How does an antibody grip a surface where much of what it can reach is backbone? This site on SH3 domain-binding glutamic acid-rich-like protein combines loops of small, polar residues with nonpolar patches and positively charged helices, so a binder has several kinds of chemistry to satisfy at once.

Target sequence: MVIRVFVASSSGSVAIKKRQQDVVRFLEANRIEFEEVDITMSEEKRQWMYKNIPEDRQPAQGNPLPPQIFSDDRYCGDYDGFFESKESNTVFSFLGLKPTLTSKESEP

Starting antibody Fv: VH: QVQLVQSGAEVKKPGASVKVSCKAFGYTFTSHDMHWVRQAPGQGLEWVGWIIIVLGLTRYAQKFQGRVTMTRDTSISTAYMELSRLRSDDTAVYYCARIRSPDSGALDSWGQGTMVTVSS VL: DIQMTQSPSSVSASVGDRVTIACQASQYISSYLNWYQQRPGKAPQLLIYKASTLHSGVPSRFSGSGSGTDFTLTINSLQPEDFATYYCQQEYGLSLTFGGGTKLEIK

Here is the predicted structure of the unmutated complex.
Amino acid sequence: MVIRVFVASSSGSVAIKKRQQDVVRFLEANRIEFEEVDITMSEEKRQWMYKNIPEDRQPAQGNPLPPQIFSDDRYCGDYDGFFESKESNTVFSFLGLKPTLTSKESEP
Amino acid sequence: QVQLVQSGAEVKKPGASVKVSCKAFGYTFTSHDMHWVRQAPGQGLEWVGWIIIVLGLTRYAQKFQGRVTMTRDTSISTAYMELSRLRSDDTAVYYCARIRSPDSGALDSWGQGTMVTVSS
Amino acid sequence: DIQMTQSPSSVSASVGDRVTIACQASQYISSYLNWYQQRPGKAPQLLIYKASTLHSGVPSRFSGSGSGTDFTLTINSLQPEDFATYYCQQEYGLSLTFGGGTKLEIK
Repeated sequence: MVIRVFVASSSGSVAIKKRQQDVVRFLEANRIEFEEVDITMSEEKRQWMYKNIPEDRQPAQGNPLPPQIFSDDRYCGDYDGFFESKESNTVFSFLGLKPTLTSKESEP
Repeated sequence: QVQLVQSGAEVKKPGASVKVSCKAFGYTFTSHDMHWVRQAPGQGLEWVGWIIIVLGLTRYAQKFQGRVTMTRDTSISTAYMELSRLRSDDTAVYYCARIRSPDSGALDSWGQGTMVTVSS
Repeated sequence: DIQMTQSPSSVSASVGDRVTIACQASQYISSYLNWYQQRPGKAPQLLIYKASTLHSGVPSRFSGSGSGTDFTLTINSLQPEDFATYYCQQEYGLSLTFGGGTKLEIK
């Protein structure tokens, strides 16, 4: 099972870049294994991302904005979904990860 | 040098649509996002939306959702903004403006503006 | 959306004066604040980006400061060409917003 974070590396939008960084940094800090998928110069990767977001979760107008988060081929959500999962302590559920996959360790 | 050249002034009736073009010169068109900003006579600047040129992704201000469409044709280095169901308070000068760099969304190059007049 | 409040809405000043224009964001925007100058009948021009960095070719009498929610543009020793309208603009959010503008007029 691989977490995939779809990003656009060439966007001049500070907000998009910050959101992409927030997701990546959170995954790194929590030692969650993931892959960045850069859609900037790959029509194939862009079309895969668009096609694999469920129809009822597509934006009403235009194309979905990065970052977009998948667990293998299962759509987890966008930045807003990720942010809400952090605030409600449901990030592992949002990502499709089980608590038992991260050993319950005493605090180091 | 960097230059953005917009289409000419338009006079429209309420309920019509307008499509403004913005042709880019002097830089790699796909390397810089494009914004559209309008200014009603005697009023301030109002952001309409942006398009990420390389991806075709767009974001619109809430008040324009459902009435505005931003597109581009990379083969002729031209961005477009189309505003539908026009009303008199859409009378304004419409500017295209590009971002300064991939790392800064400050708008460092502006078109000359396109006056759109909506009157009965 | 992030609201940007500029003050004053207009100011009268003389050549050689120092003028300060304030811009306040409705929420934290770090230093993602830009300043523009617009002369009558012209497109806006970028003055300052990232709150305090002068755009290429902008005279050093212009300066910007602030972070978080409160920002200022200062013009030292006004020149005749500085009489224009000034706008702040945030780029912290996905949607950009401009301040209402400050018209700088000759006294």

Binder residues are marked HC (heavy chain) or LC (light chain), and numbering runs sequentially along each chain. Every binding verdict here is computed from predicted structures, with nothing measured.

## Mutant 1: HC Asp33Ser, HC Trp50Met

HC Asp33 hydrogen-bonds to the backbone of target Gly12, and HC Trp50 rests against target Ile16 and Leu65. Is this mutant worse at binding than the start, our first running best?

Prediction: Yes, far worse.

No reliable bound arrangement emerges. Losing the broad tryptophan ring may uncover the nonpolar patch, but either replacement could be responsible.

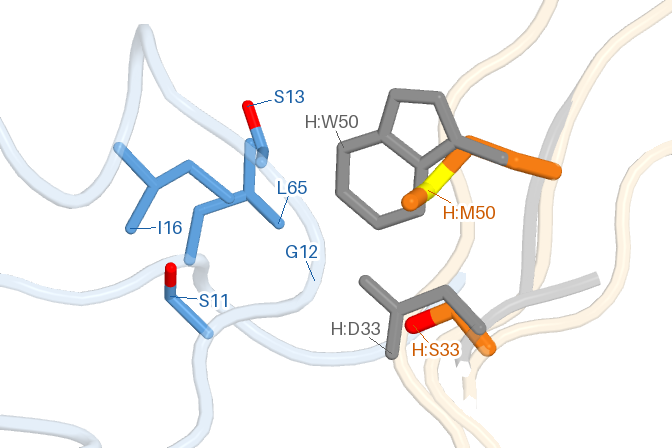
HC Asp33Ser and HC Trp50Met, old side chains gray and new ones orange, with target Gly12, Ile16 and Leu65 in blue. Here and below, any dashes link polar atoms that lie close in one sampled model; the text follows the consensus of the predictions, so the two can differ.

## Mutant 2: HC Ile52His, LC Gly93Met

HC Ile52 grazes target Ser11 and Ile16, and LC Gly93 grazes target Ala15. Does the mutant lose affinity?

Prediction: Yes, a great deal.

The antibody cannot be placed with confidence. One or both new side chains may be too bulky for their surroundings.

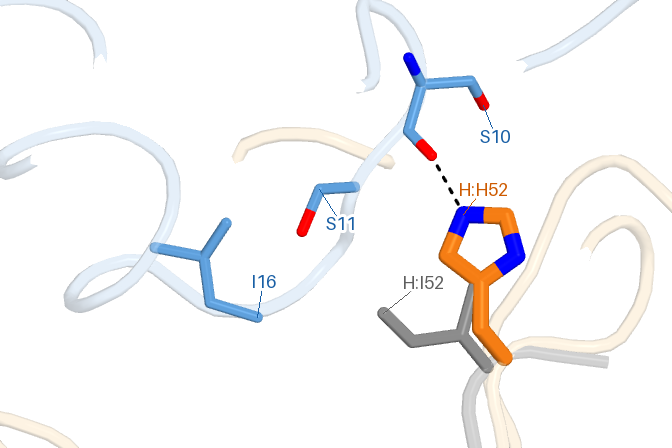
HC Ile52His beside target Ser10, Ser11 and Ile16.

## Mutant 3: HC Val54Phe, HC Asp103Phe

HC Val54 lightly touches target Ser10, Thr40, Met41 and Arg46, while HC Asp103, in CDR-H3, forms a salt bridge with target Lys17. What is the net effect of two phenylalanines?

Prediction: A large loss in binding.

The modelled complex is uncertain. Crowding by a rigid ring is plausible at either position.

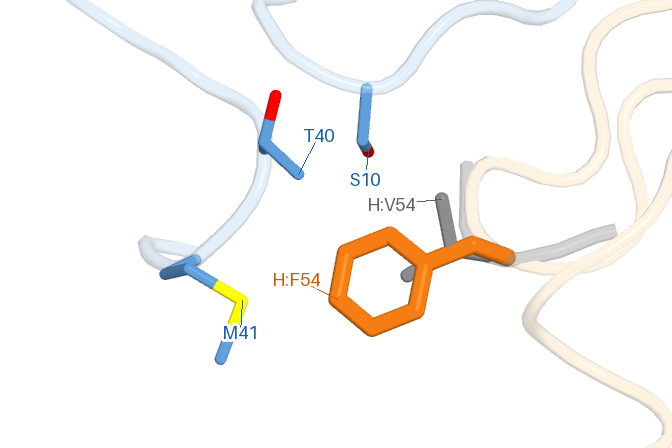
HC Val54Phe near target Ser10, Thr40 and Met41.

## Mutant 4: HC Asp33Tyr

This replacement removes the CDR-H1 carboxylate that bonds to the backbone of target Gly12. True or false: the antibody no longer binds as well as the running best.

Prediction: True, it binds far less well.

No dependable pose is found. Tyrosine probably needs more room than exists so close to the target's loop.

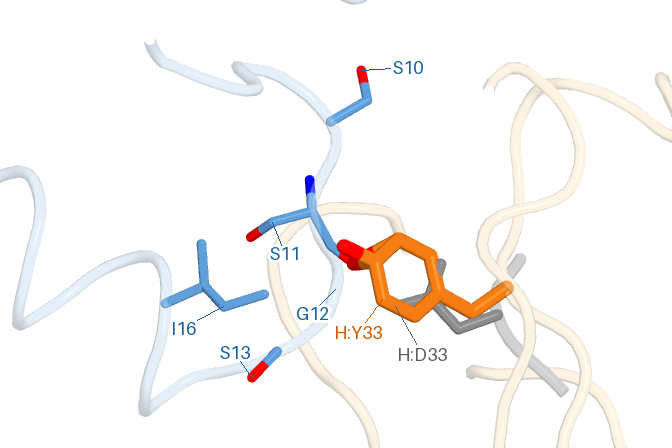
HC Asp33Tyr with target Ser10 through Ser13 and Ile16.

## Mutant 5: HC Leu55Phe, LC Leu94Val

HC Leu55 lies against target Ile39, Thr40 and Arg46, and LC Leu94 against target Ala15, Ile16, Arg19 and Leu65. Is this a stronger binder, a weaker binder, or no change?

Prediction: A much weaker binder.

There is no trustworthy complex to inspect. Both replacements stay nonpolar, which suggests that shape matters at one position or both.

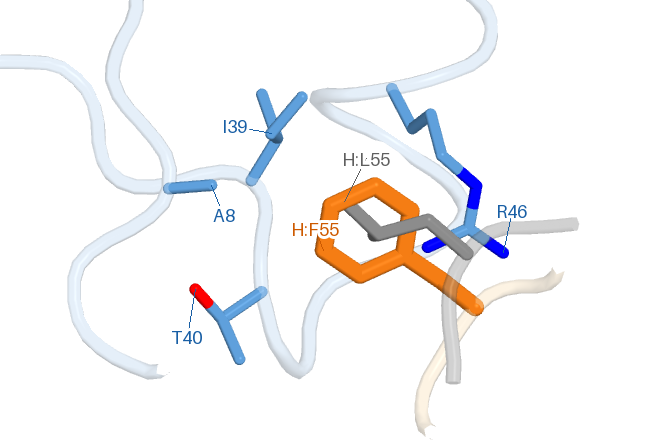
HC Leu55Phe among target Ile39, Thr40 and Arg46.

## Mutant 6: HC Asp103Tyr, LC Tyr92Ile

HC Asp103 pairs with target Lys17, and LC Tyr92, in CDR-L3, leans on target Lys18. Is the mutant worse at binding than the running best?

Prediction: Yes, much worse.

Its position on the target is unresolved. Changing the partners of both lysines may loosen the hold on their helix.

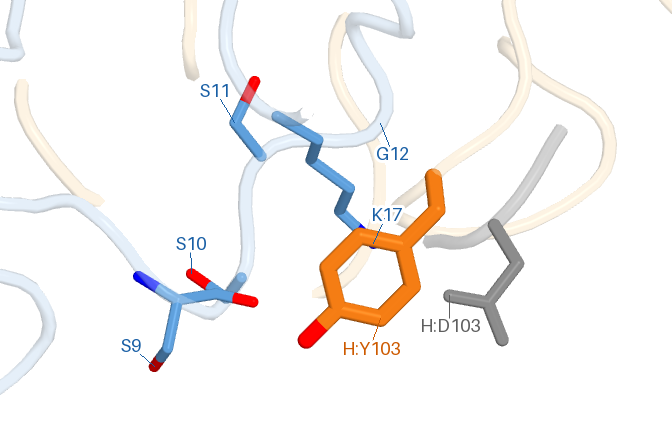
HC Asp103Tyr, overlaid on the earlier design's pose, near target Ser10, Ser11 and Lys17.

## Mutant 7: HC Ser104Arg

HC Ser104, in CDR-H3, only brushes target Gly12. Does arginine here cost affinity?

Prediction: Yes, the loss is large.

No convincing pose remains. A long cation may be hard to fit here, or may be repelled by the target's lysines.

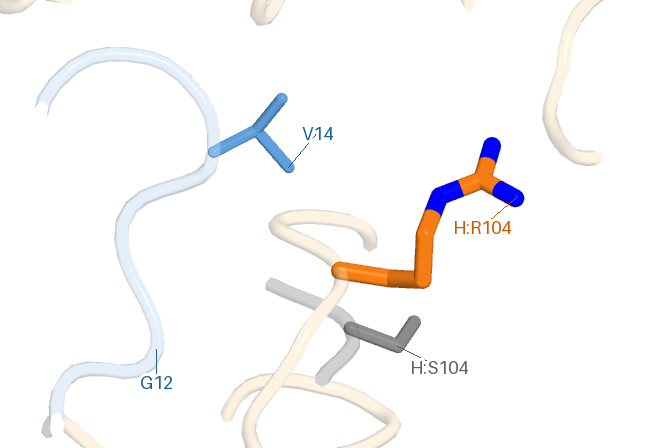
HC Ser104Arg beside target Gly12 and Val14.

## Mutant 8: HC Asp33Leu

HC Asp33 accepts a hydrogen bond from target Gly12, and leucine is similarly branched but nonpolar. What is the net effect on binding?

Prediction: Essentially none, so the start remains the running best.

Leucine settles against target Gly12 and Ser13, and HC Ile52 against target Ser11, while HC Pro102 loses its bond to target Lys17. Packing apparently can substitute for hydrogen bonding, provided the side chain fits.

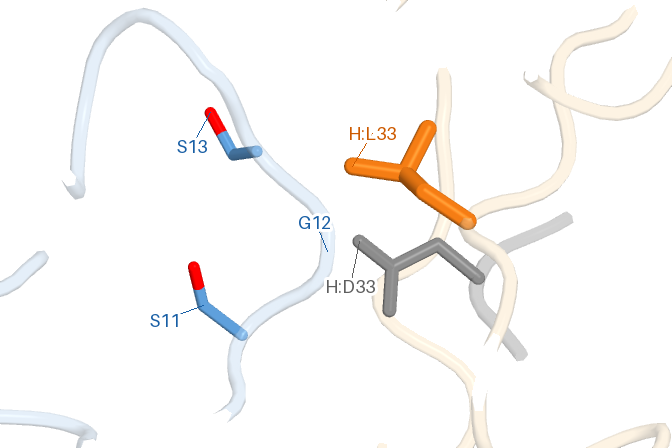
HC Asp33Leu with target Ser11, Gly12 and Ser13.

## Mutant 9: HC Leu57Ile, LC Tyr92Trp

HC Leu57, in CDR-H2, contacts target Tyr50, Asn63, Leu65 and Pro66, and LC Tyr92 contacts target Lys18. Which bin fits: stronger, weaker or unchanged?

Prediction: A stronger binder, and the new running best.

Isoleucine keeps target Leu65 and Pro66, while tryptophan keeps target Lys18 and adds a backbone hydrogen bond to it. The backbones of HC Leu55 and HC Gly56 now bond to target Tyr50 and Asn63, respectively. These bonds may explain the gain, though neither replacement is isolated.

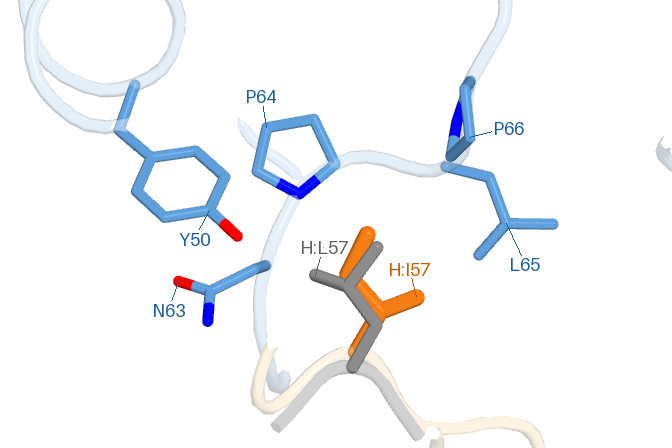
HC Leu57Ile with target Tyr50 and Asn63 through Pro66.

## Mutant 10: HC Gly56Asn

HC Gly56 bonds through its backbone to target Asn63. True or false: with asparagine here, the antibody binds less well.

Prediction: False, it binds far better and becomes the running best.

Asparagine retains that bond and adds a backbone-to-backbone one with target Asn63, although HC Gly66 loses its bond to target Gln61. Asparagine can adopt turn conformations typical of glycine while being less flexible, so it may steady CDR-H2 against the target's loop.

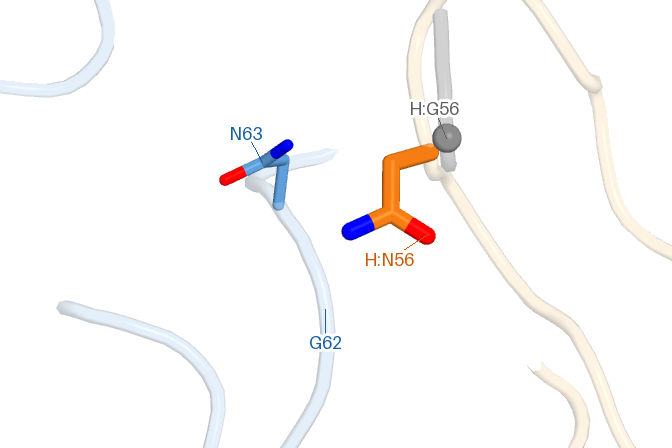
HC Gly56Asn beside target Gly62 and Asn63.

## Mutant 11: HC Thr58Ser, LC Gly93Met

HC Thr58 just reaches target Gln61, as LC Gly93 does target Ala15. Is this mutant a worse binder than the running best?

Prediction: Yes, it is worse.

Serine makes no lasting contact, and methionine still only skims target Ala15. HC Arg59 gains contacts with target Asn63 and Leu65, while HC Asp33 loses its bond to target Gly12. These mixed changes do not clearly explain the result.

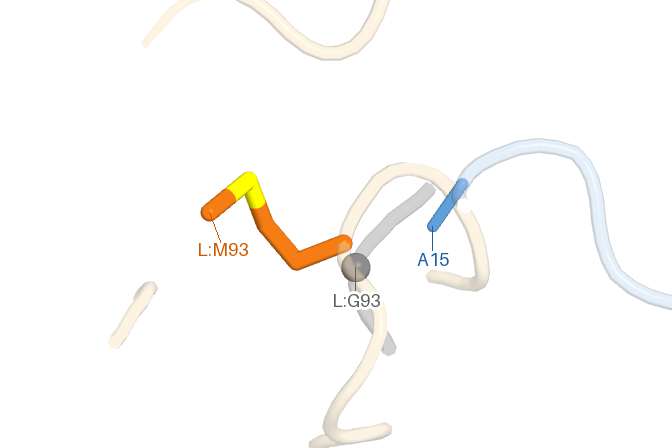
LC Gly93Met near target Ala15.

## Mutant 12: HC Ile99Asn, LC Trp92Tyr

HC Ile99 grazes target Gly12, and LC Trp92 both rests on and bonds to target Lys18. Does the mutant lose affinity?

Prediction: Yes, by a wide margin.

Asparagine still grazes target Gly12, but the restored tyrosine only brushes target Ala15 and Lys18. A looser hold on that lysine may contribute, as may a polar residue unsettling the base of CDR-H3.

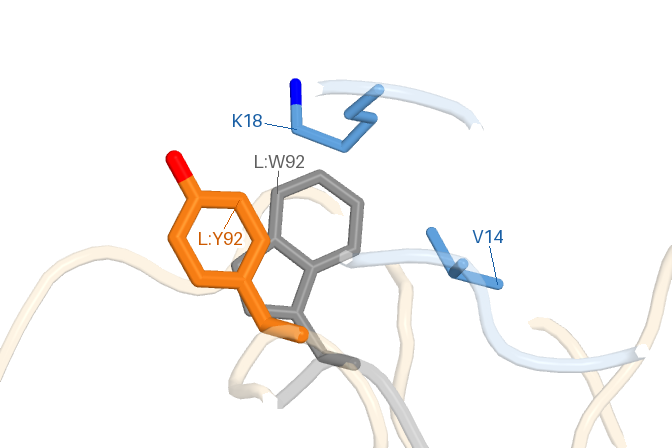
LC Trp92Tyr with target Val14 and Lys18.

## Mutant 13: HC Ile57Ala, HC Thr58Gln

In the running best, HC Ile57 lies along target Asn63 through Pro66, and HC Thr58 skims target Gln61. What is the net effect of replacing both?

Prediction: A net gain in binding, and both replacements are carried forward.

Alanine keeps only target Leu65, and glutamine lightly touches that same loop. HC Trp50, HC Ile52 and HC Leu55 gain packing against target Ser13, Leu65 and Pro66, respectively, although HC Asp33 and HC Asn56 lose hydrogen bonding. The smaller side chain may let CDR-H2 settle closer, but the credit cannot be divided.

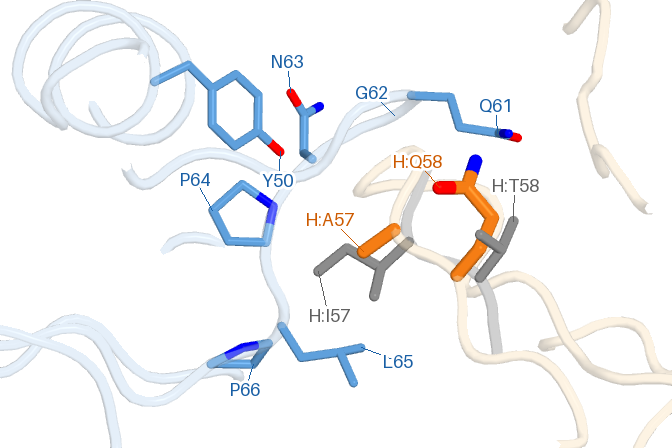
HC Ile57Ala and HC Thr58Gln with target Tyr50 and Gln61 through Pro66.

## Mutant 14: HC Pro102Asp, HC Gly105Glu

HC Pro102 and HC Gly105 both bond backbone to backbone with target Gly12. True or false: with two acids here, binding falls below the running best.

Prediction: True, it binds less well.

Both bonds disappear. The aspartate's backbone bonds to target Lys17 instead, and glutamate presses against target Gly12 and Ser13. Some bonds to target Asn63 and Gln61 also go, suggesting that the antibody shifts as a whole.

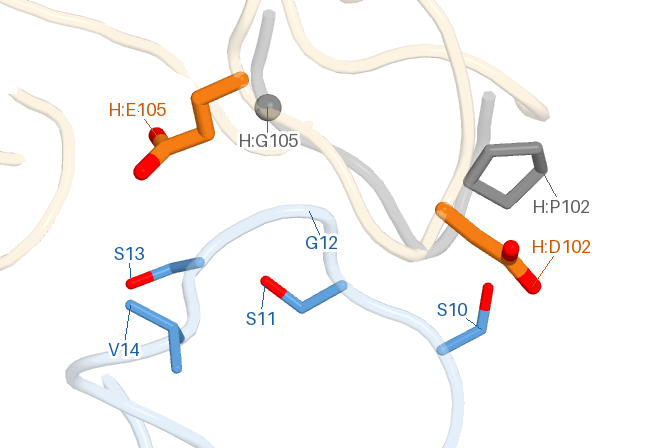
HC Pro102Asp and HC Gly105Glu along target Ser10 through Val14.

## Mutant 15: HC Asp103Ser, LC Glu91Trp

HC Asp103 now touches target Ser10 and bonds to target Ser11 and Lys17, salt bridge included. LC Glu91 brushes target Gly12 and Val14. Is the mutant stronger, weaker or unchanged?

Prediction: A far weaker binder.

No credible complex forms. Serine may give up useful contacts, or tryptophan may crowd the target's loop.

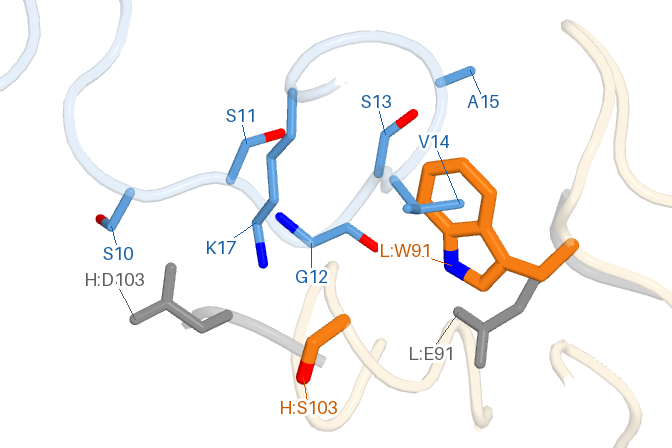
HC Asp103Ser and LC Glu91Trp, overlaid on the earlier design's pose, with target Ser10 through Ala15 and Lys17.

## Mutant 16: HC Asp103Lys, LC Gly93Ala

HC Asp103 is the salt-bridge partner of target Lys17, and LC Gly93 grazes target Ala15. With a reversed charge and an added methyl, is binding worse?

Prediction: No, it is about equivalent, and the running best stands.

Lysine loses the salt bridge and the bond to target Ser11, but still touches target Ser10 and bonds through its backbone to target Lys17. Alanine merely grazes target Ala15. The salt bridge seems dispensable here, so earlier losses may reflect side-chain shape or the accompanying replacements.

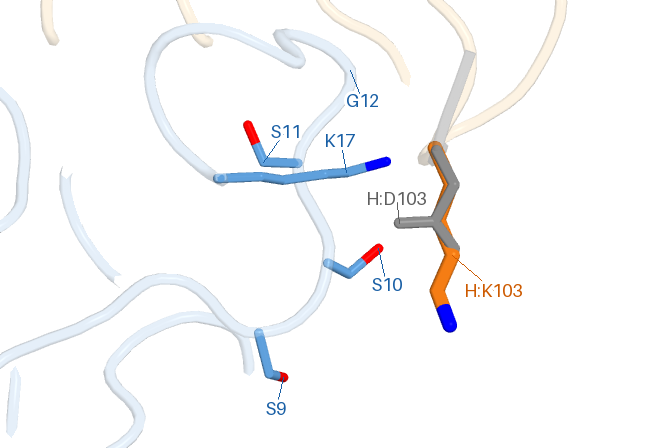
HC Asp103Lys near target Ser10, Ser11 and Lys17.

## Mutant 17: HC Val54Asp, HC Leu55Tyr

HC Val54 skims target Thr40 and Arg46. HC Leu55 nestles among target Ile39, Arg46 and Pro66, its backbone bonded to target Tyr50 and Asn63. Does the mutant lose affinity?

Prediction: Yes, heavily.

Aspartate's backbone bonds to target Arg46, and tyrosine extends to target Met49, Pro64 and Leu65, while HC Ile52 and HC Arg59 lose target Leu65. The added contacts do not explain the loss. The ring may displace its neighbors, or the acid may be costly to bury.

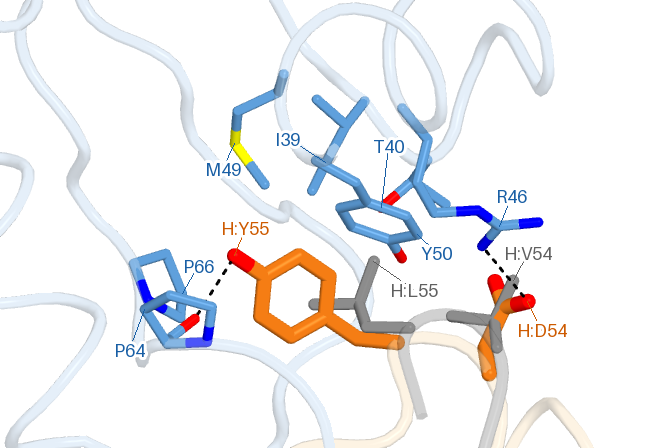
HC Leu55Tyr and HC Val54Asp with target Ile39, Arg46, Met49, Tyr50 and Pro64.

## What this target wants

The overall best is mutant 13, predicted to bind far better than the start, with a confidently modelled interface. Relative to the start it carries HC Gly56Asn, HC Leu57Ala, HC Thr58Gln and LC Tyr92Trp.

Final sequence: VH: QVQLVQSGAEVKKPGASVKVSCKAFGYTFTSHDMHWVRQAPGQGLEWVGWIIIVLNAQRYAQKFQGRVTMTRDTSISTAYMELSRLRSDDTAVYYCARIRSPDSGALDSWGQGTMVTVSS VL: DIQMTQSPSSVSASVGDRVTIACQASQYISSYLNWYQQRPGKAPQLLIYKASTLHSGVPSRFSGSGSGTDFTLTINSLQPEDFATYYCQQEWGLSLTFGGGTKLEIK

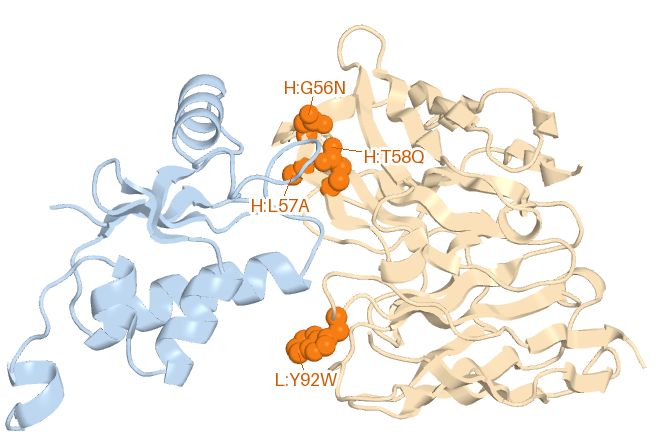
The final complex, target pale blue and binder pale orange, with side chains that differ from the start as orange spheres.

The predictions favor backbone pairing with two target loops: HC Pro102 and HC Gly105 with target Gly12, and HC Asn56 with target Asn63. That asparagine is the only replacement predicted to help on its own. Framework residues HC Tyr60 and HC Thr69 add hydrogen bonds to target Gln61.

Around these bonds, the predictions favor closely fitted nonpolar side chains: HC Trp50 and LC Leu94 on target Ile16, HC Leu55 by target Ile39 and Pro66, and LC Trp92 along target Lys18. Target Leu65 is met by HC Ile52, HC Arg59 and a small HC Ala57, favored together with HC Gln58. HC 33 accepts aspartate or leucine, and HC 103 accepts aspartate or, alongside LC Ala93, lysine.

They argue against tyrosine at HC 33 and arginine at HC 104. Less certainly, since these came in pairs, they also disfavor aromatic rings at HC 52, HC 54, HC 55, HC 103 and LC 91, methionine at LC 93, and acids at HC 54, HC 102 and HC 105, despite the target's nearby positive charges.